# Minibinder mutants against an anti-sigma-factor antagonist

The target is an anti-sigma-factor antagonist from Halobacteria.

Target sequence: MTAADPAITRVFDVLVARFPSQPTDQAVDELRAAVLAEIEESNPNGVVLDISGVNTLDSFFARVIAETAAMVELMGGTAIVAGMRPSVAITAAELGFDLGGVETARDTDHALSQLGVRAAEETRNE

Starting binder sequence: GVLKQEEFEFDYFSPDTGDDITVKVKESILEATDDYVIVAMSGLITDKNGNEINSDSFTVKVKRKKYDELKAGVKDPEDAVVLFYQLKKIAKRQ

Computed backbone of the complex, before any changes:
């Protein structure tokens, strides 16, 4: 995907981006750019932003999460934030930051289930 | 009619501000059926001097299975903040 960035994987038509536990601003921005580039290239049905490893949130990181999710939605996909720890949720609430109204899931497995089930044509015969 | 109410309160050291804050979350179940739950949430964050930093409240109708999944993740009082945020996002999508 991006050169030497193992944080992004693909599961069927869903991208999973795993954010590091104590990211520098540069690392966060690089992952955002890599996710957006992959979305543009492969047009996935969904993106899971896995923040289960994230211990602390600052205003820059919160903005990157919200902007990434918003871009996925604008491109017709579904963004799910997975694995939000209490420390991240508390900081988001303290800052008054709602992360762009993006859907959440308990963990990446649940997020993938939500996206994979909805992507299957046979199960959605309407 | 409130069918069930839980309150979660704890102190938290905010690494962003460098100060202690107090977090209070109240969950009130207003209606529960096999298909859905109607839940009212309120949250309040205060600084070490008792001044309000932020507060919010909302009521949301959530599918029963989704609510049970989210509620199962609440093991410690701090998890109530995650529940609050998760339910708020559902409410905002309307």
């Amino acid at each position: 995907m991006t050169a030497a960035d193992p944080a992004i994987t693909r599961v069927f038509d869903v991208l999973v981006a795993r954010f590091p536990s104590q990211p520098t601003d540069q690392a966060v921005d690089e992952l955002r750019a890599a996710v957006l580039a992959e979305i543009e290239e492969s047009n996935p049905n969904g993106v899971v932003l896995d923040i289960s490893g994230v211990n602390t949130l600052d205003s820059f990181f919160a903005r990157v999460i919200a902007e990434t999710a918003a871009m996925v939605e604008l491109m017709g996909g579904t963004a799910i934030v997975a694995g939000m720890r209490p420390s991240v949720a508390i900081t988001a609430a303290e800052l008054g930051f709602d992360l762009g109204g993006v859907e959440t899931a308990r963990d990446t497995d649940h997020a993938l289930s939500q996206l994979g089930v909805r992507a299957a044509e046979e199960t959605r015969n309407e | 009619g409130v069918l069930k109410q839980e309150e979660f309160e704890f102190d938290y050291f905010s690494p962003d501000t460098g100060d202690d804050i107090t977090v209070k979350v109240k969950e009130s179940i207003l209606e529960a059926t096999d298909d859905y739950v109607i839940v009212a949430m309120s949250g309040l964050i205060t600084d070490k001097n008792g001044n309000e930093i932020n507060s919010d409240s909302f009521t949301v109708k959530v599918k029963r299975k989704k609510y049970d999944e989210l509620k199962a993740g609440v093991k410690d009082p701090e998890d109530a903040v995650v529940l609050f945020y998760q339910l708020k996002k559902i409410a905002k999508r309307q």

All structures and binding effects here are computed rather than measured, so they may be mistaken.

## The binder's helices

The binder bearing Y85I is predicted to far outperform the starting design. With tyrosine at this helix 2 position, the binder has no reliable placement on the target, whereas isoleucine settles against target M84 and A89. A compact aliphatic side chain probably fits this nonpolar patch better than a large ring with a polar tip. This mutant becomes the baseline.

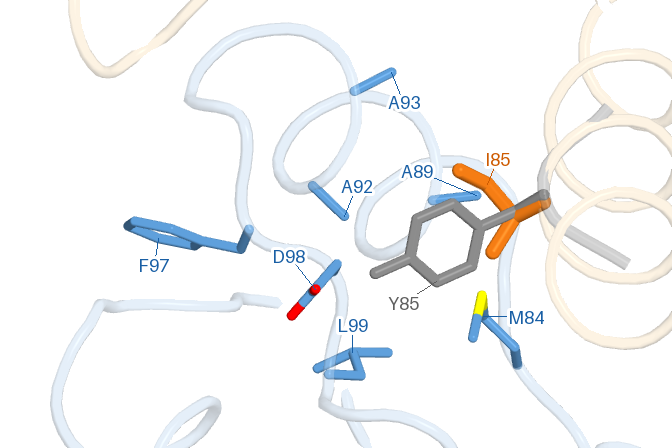
Y85I near target M84, A89, A92 and A93, with the old side chain gray, the new one orange and target residues blue. Throughout, dashed lines are the polar contacts of just the one model drawn; the text counts only contacts that most of the models share.

The computed outcome of D79Y, also in helix 2, is no real change in binding. Aspartate only grazes target P86, while tyrosine rests against it, and binder V82 gains contact with target M84. The extra packing brings no evident benefit, so D79 stays.

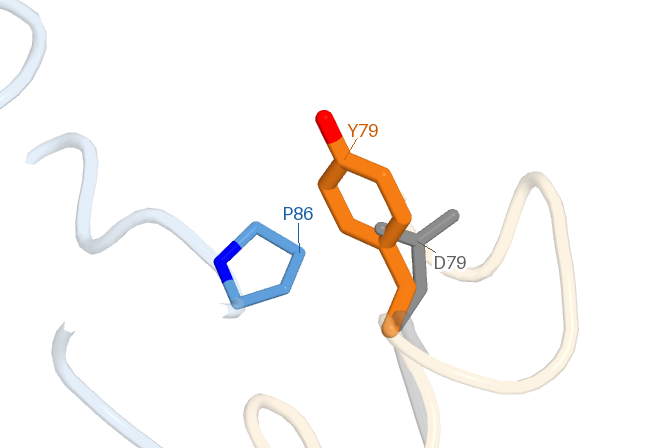
D79Y beside target P86.

With R93L in helix 2, the binder's hold is expected to loosen. Arginine forms a salt bridge with target E103 and a hydrogen bond to the backbone of target G101. Leucine can make neither and just brushes E103. Binder K66 and E69 also lose hydrogen bonds to the target backbone, and these polar losses seem to outweigh new packing by binder K89.

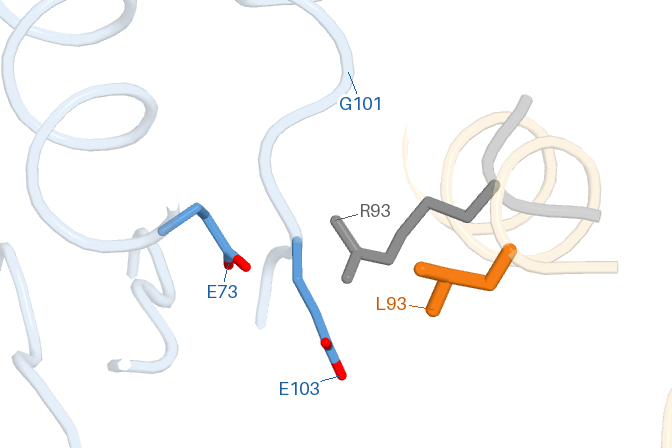
R93L with target G101 and E103.

The predicted effect of V82M on affinity is strongly detrimental. Valine in helix 2 sits against target P86 and A89, and with methionine the complex can no longer be modelled reliably. The longer side chain may not fit there.

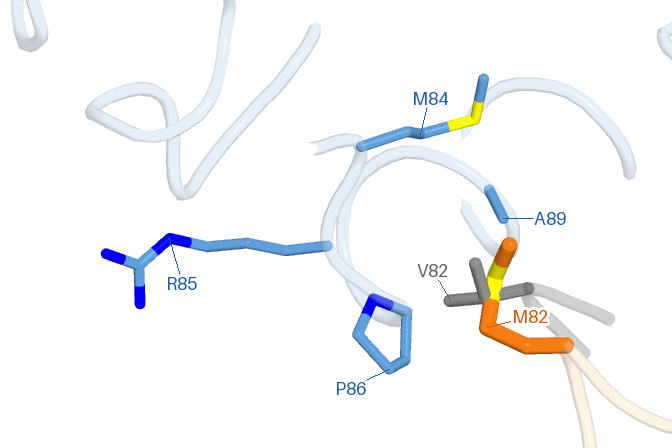
V82M with target M84, R85, P86 and A89.

The binder bearing E78N is predicted to fall far short of the baseline. Both side chains reach target P86 from helix 2. Elsewhere, binder E69 loses its grip on target R106, while binder Y12 and K89 gain contacts. These scattered shifts do not clearly explain so large a loss.

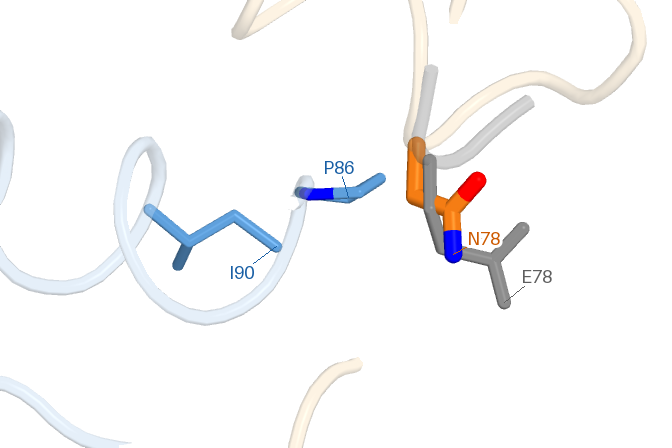
E78N near target P86 and I90.

The modelled outcome of D68E, in helix 1, is a loss of binding. Neither residue makes lasting contact with the target, but the neighbouring binder E69 stops packing against target R106. Any effect of the extra methylene is probably indirect.

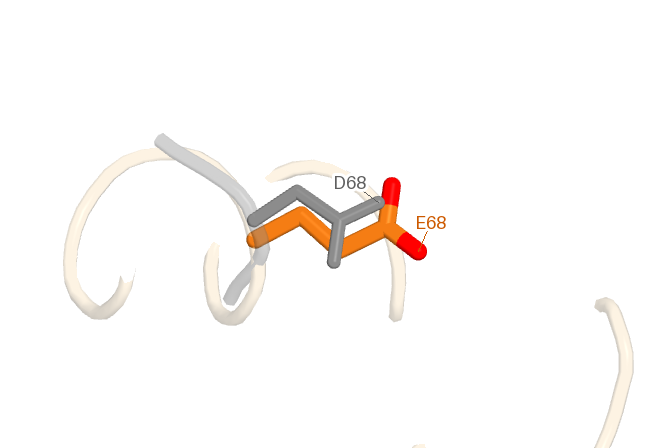
D68E, with no target residue close enough to be drawn.

With V82L, the binder's hold is expected to loosen sharply. Leucine keeps valine's contact with target P86 but trades target A89 for M84. In helix 1, binder K66 and E69 lose hydrogen bonds to target T104, Q114 and R106. One added carbon may be enough to shift how both helices sit.

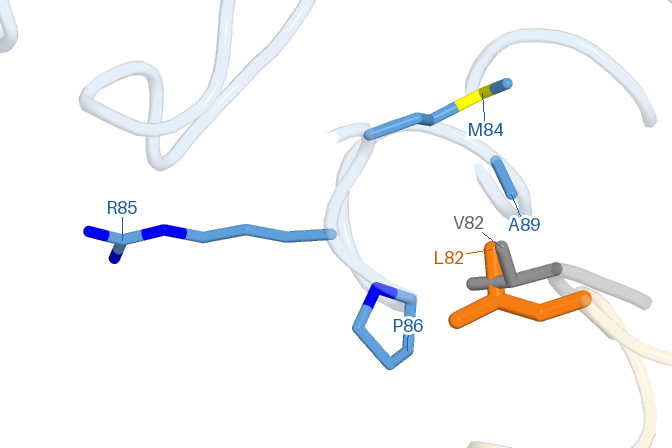
V82L among target M84, R85, P86 and A89.

The computed effect of E69I on affinity is detrimental. From helix 1, glutamate hydrogen-bonds to the backbone of target R106 and lies against target R106 and H110. Isoleucine, with no polar side-chain group, only skims R106, and binder K66 loses its bonds to target T104 and Q114. This polar network appears to matter. The baseline still carries Y85I alone.

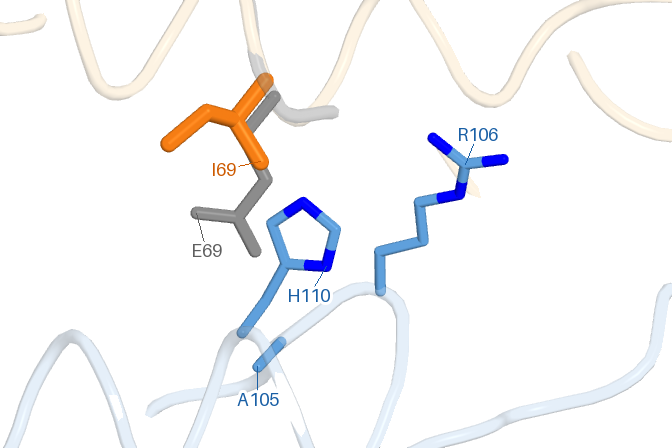
E69I with target A105, R106 and H110.

## The binder's strands and the target helix

The binder bearing D19R is predicted to outperform the baseline. Aspartate in strand 2 has no stable partner on the target, whereas arginine forms a salt bridge with target E94. In the adjacent loop, binder D16 now meets target T91, and binder T17 meets target E94 and L95. A long, positive side chain probably suits this acidic spot better than a short, negative one. D19R joins Y85I in the baseline.

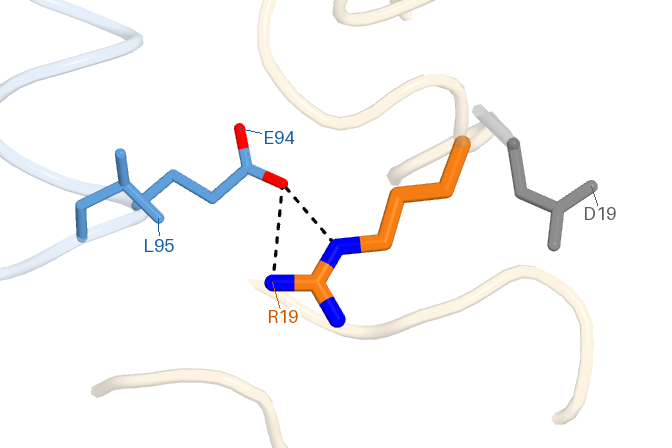
D19R beside target E94 and L95.

The modelled outcome of Y12L is a large loss of binding. Tyrosine in strand 1 leans on target I90, and the leucine mutant has no dependable binding orientation. Hydrophobic character alone seems insufficient here, perhaps because the broad ring covers I90 better.

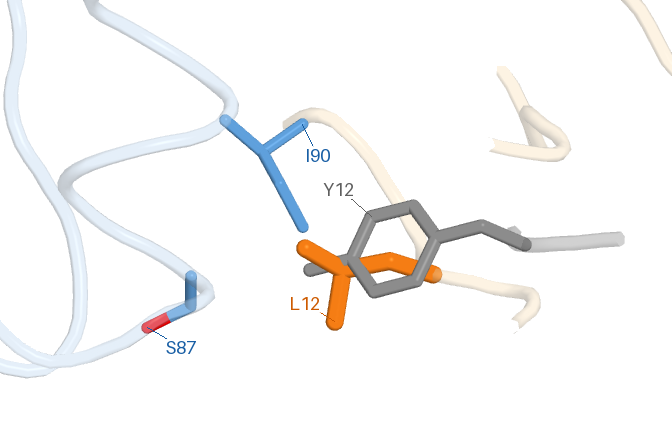
Y12L near target S87 and I90.

With R19Y, the binder's hold is expected to weaken greatly. The salt bridge to target E94 disappears, and tyrosine finds no lasting contact in its place. Binder T17 also lets go of target E94 and L95, and a new contact between binder K92 and target D98 does not compensate. This suggests that arginine contributes charge and reach, which bulk cannot replace.

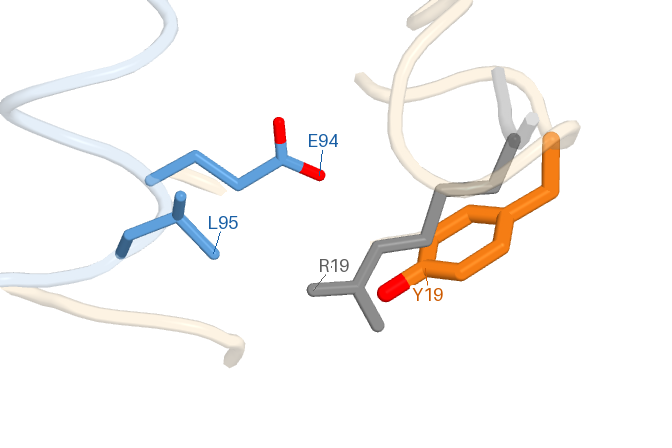
R19Y beside target E94 and L95.

## Around target P86 and I90

The binder bearing E78M is predicted to perform like the baseline. Methionine keeps the contact with target P86 and adds one with target I90. Given the poor result for the shorter asparagine, side-chain length may matter more here than negative charge. E78 is retained.

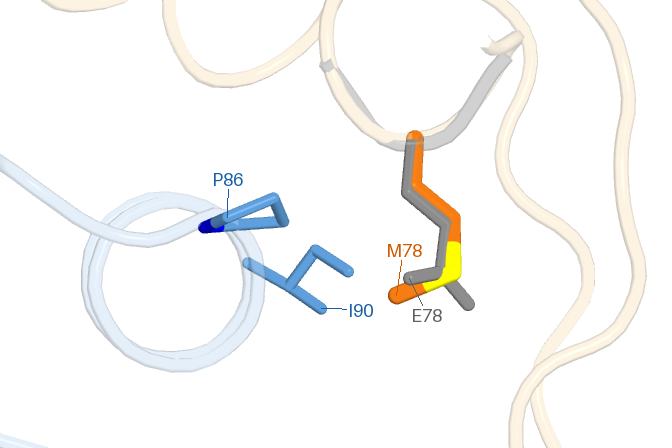
E78M near target P86 and I90.

The computed outcome of V82L, now on the baseline containing R19, is a loss of binding. This time leucine keeps target P86 and A89 and adds target M84 and R85. Binder E78 reaches target I90, but binder K89 loses its hydrogen bond to the backbone of target G100. Touching more residues may reflect crowding instead of a better fit.

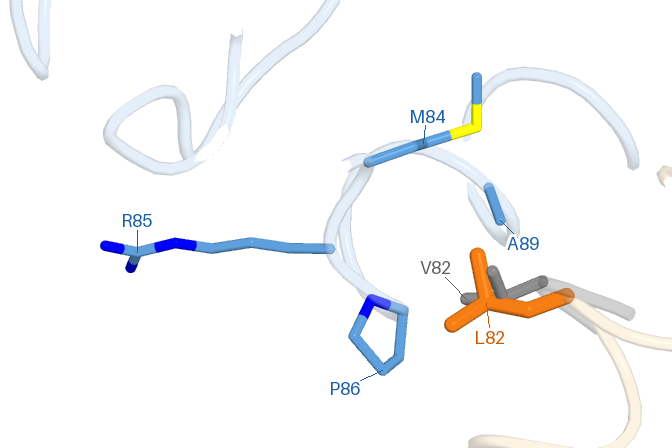
V82L with target M84, R85, P86 and A89.

With Y12A, the binder's hold is expected to loosen markedly. Alanine loses the tyrosine's contact with target I90 and makes no steady replacement. Since both smaller, aliphatic substitutes fare badly, the aromatic ring is probably what this position supplies.

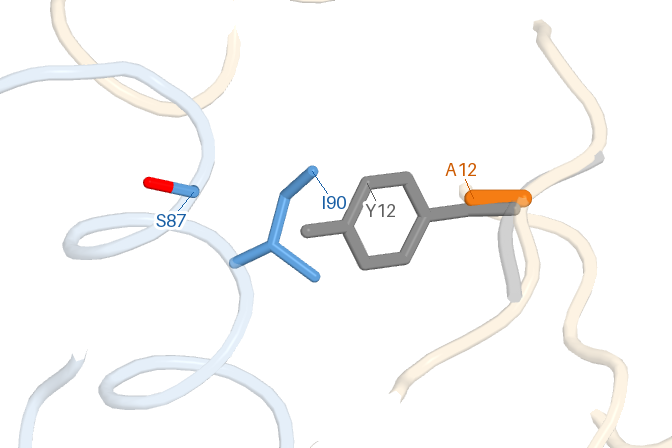
Y12A near target S87 and I90.

The predicted effect of F10V on affinity is strongly detrimental. Phenylalanine, also in strand 1, presses against target I90, while valine has no consistent contact with the target. Binder F10 and Y12 appear to cover I90 together, with neither sufficient alone.

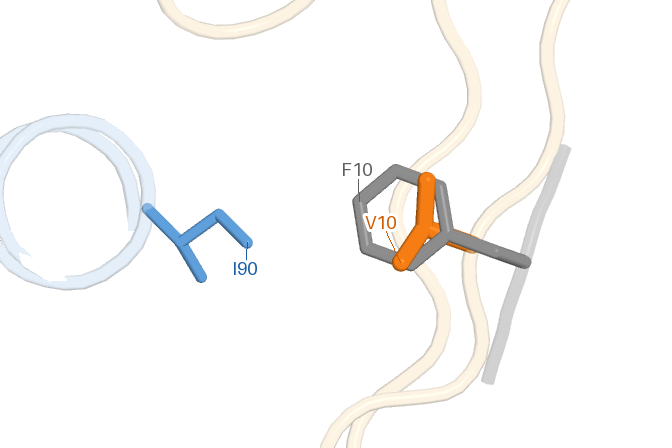
F10V beside target I90.

## The binder's helices and the target's loops

The binder bearing R93K is predicted to match the baseline. Lysine keeps the backbone hydrogen bond and packing at target G101, and lies against target E103 without arginine's salt bridge. Read alongside R93L, this suggests that a long, positive hydrogen-bond donor is enough. R93 stays.

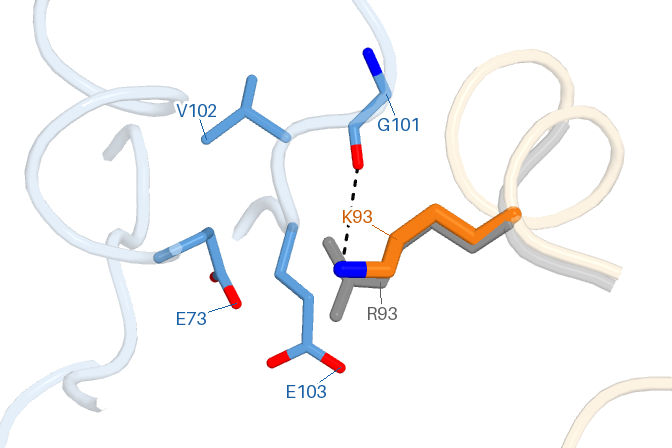
R93K with target G101, V102 and E103.

The modelled outcome of E69Q is essentially unchanged binding. Glutamine reproduces glutamate's hydrogen bond to the backbone of target R106 and its packing with target R106 and H110. Shape and hydrogen bonding, which isoleucine does not preserve, seem to count for more than charge. E69 is kept.

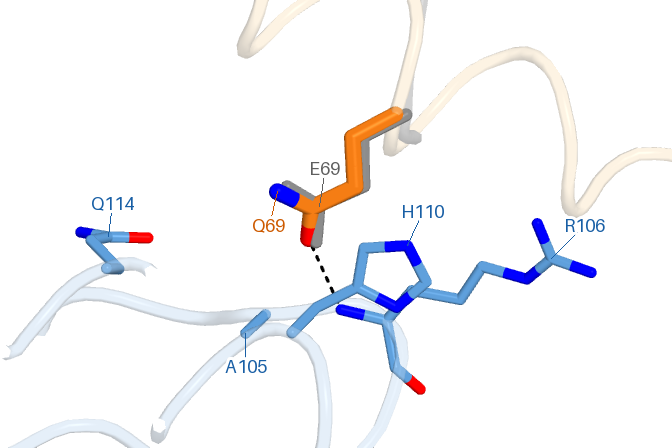
E69Q with target A105, R106, H110 and Q114.

With V82Y, the binder's hold is expected to weaken severely. Valine's fit against target P86 and A89 gives way to a complex with no well-defined arrangement. Like methionine and leucine, tyrosine is probably too large for the space.

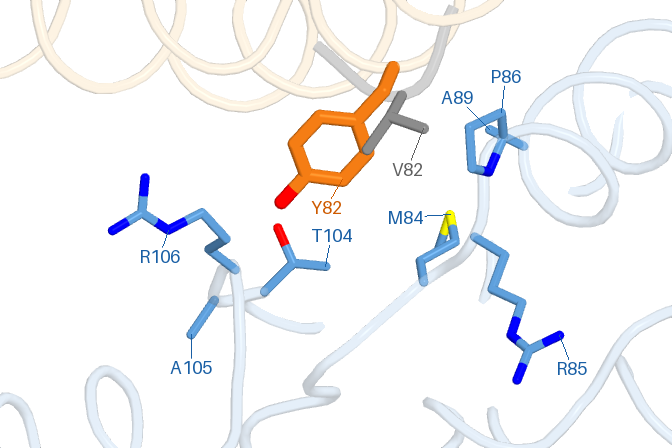
V82Y among target M84, P86, A89 and T104.

The predicted effect of K89N on affinity is strongly beneficial. From helix 2, lysine lies along target L99 and T104 and hydrogen-bonds to the backbone of target G100. Asparagine instead bonds to the backbone of target G101 and V102 and nestles against G101. Its short amide can both donate and accept hydrogen bonds, which likely suits this loop's exposed backbone.

Other new contacts may contribute: binder N54 bonds to the backbone of target E94, binder K66 forms a salt bridge with target E103, and binder K92 meets target G100. K89N is carried forward.

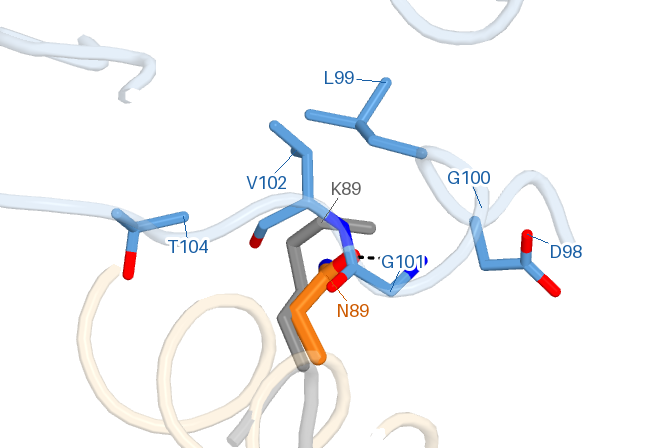
K89N with target L99, G100, G101, V102 and T104.

## The whole interface

The best design combines Y85I, D19R and K89N. It is predicted to bind far better than the starting design, and its interface is modelled with confidence.

Best binder sequence: GVLKQEEFEFDYFSPDTGRDITVKVKESILEATDDYVIVAMSGLITDKNGNEINSDSFTVKVKRKKYDELKAGVKDPEDAVVLFIQLKNIAKRQ

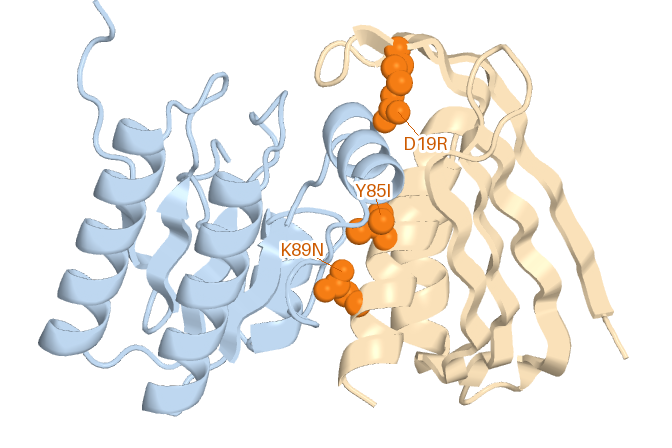
The whole complex, with the target pale blue, the binder pale orange and the side chains changed by D19R, Y85I and K89N as orange spheres.

On the target's nonpolar patch, the predictions favor closely sized side chains. Binder I85 fits against target M84, A89, A92 and A93, and the small binder V82 against target P86 and A89. Aromatic rings at binder positions 10 and 12 cover target I90, while position 78 does best with a long side chain, glutamate or methionine, at target P86.

Around that patch, they favor matched polar groups. Binder R19 pairs with target E94, and binder N89 bonds to the target backbone at G101 and V102. Binder position 93 takes arginine or lysine near target G101 and E103, and position 69 takes glutamate or glutamine for the backbone of target R106.

The predictions argue against enlarging binder V82, shrinking F10 or Y12, placing tyrosine at 19 or 85, shortening E78 to asparagine, lengthening D68 to glutamate, or replacing the hydrogen-bonding side chains at 69 and 93 with aliphatic ones.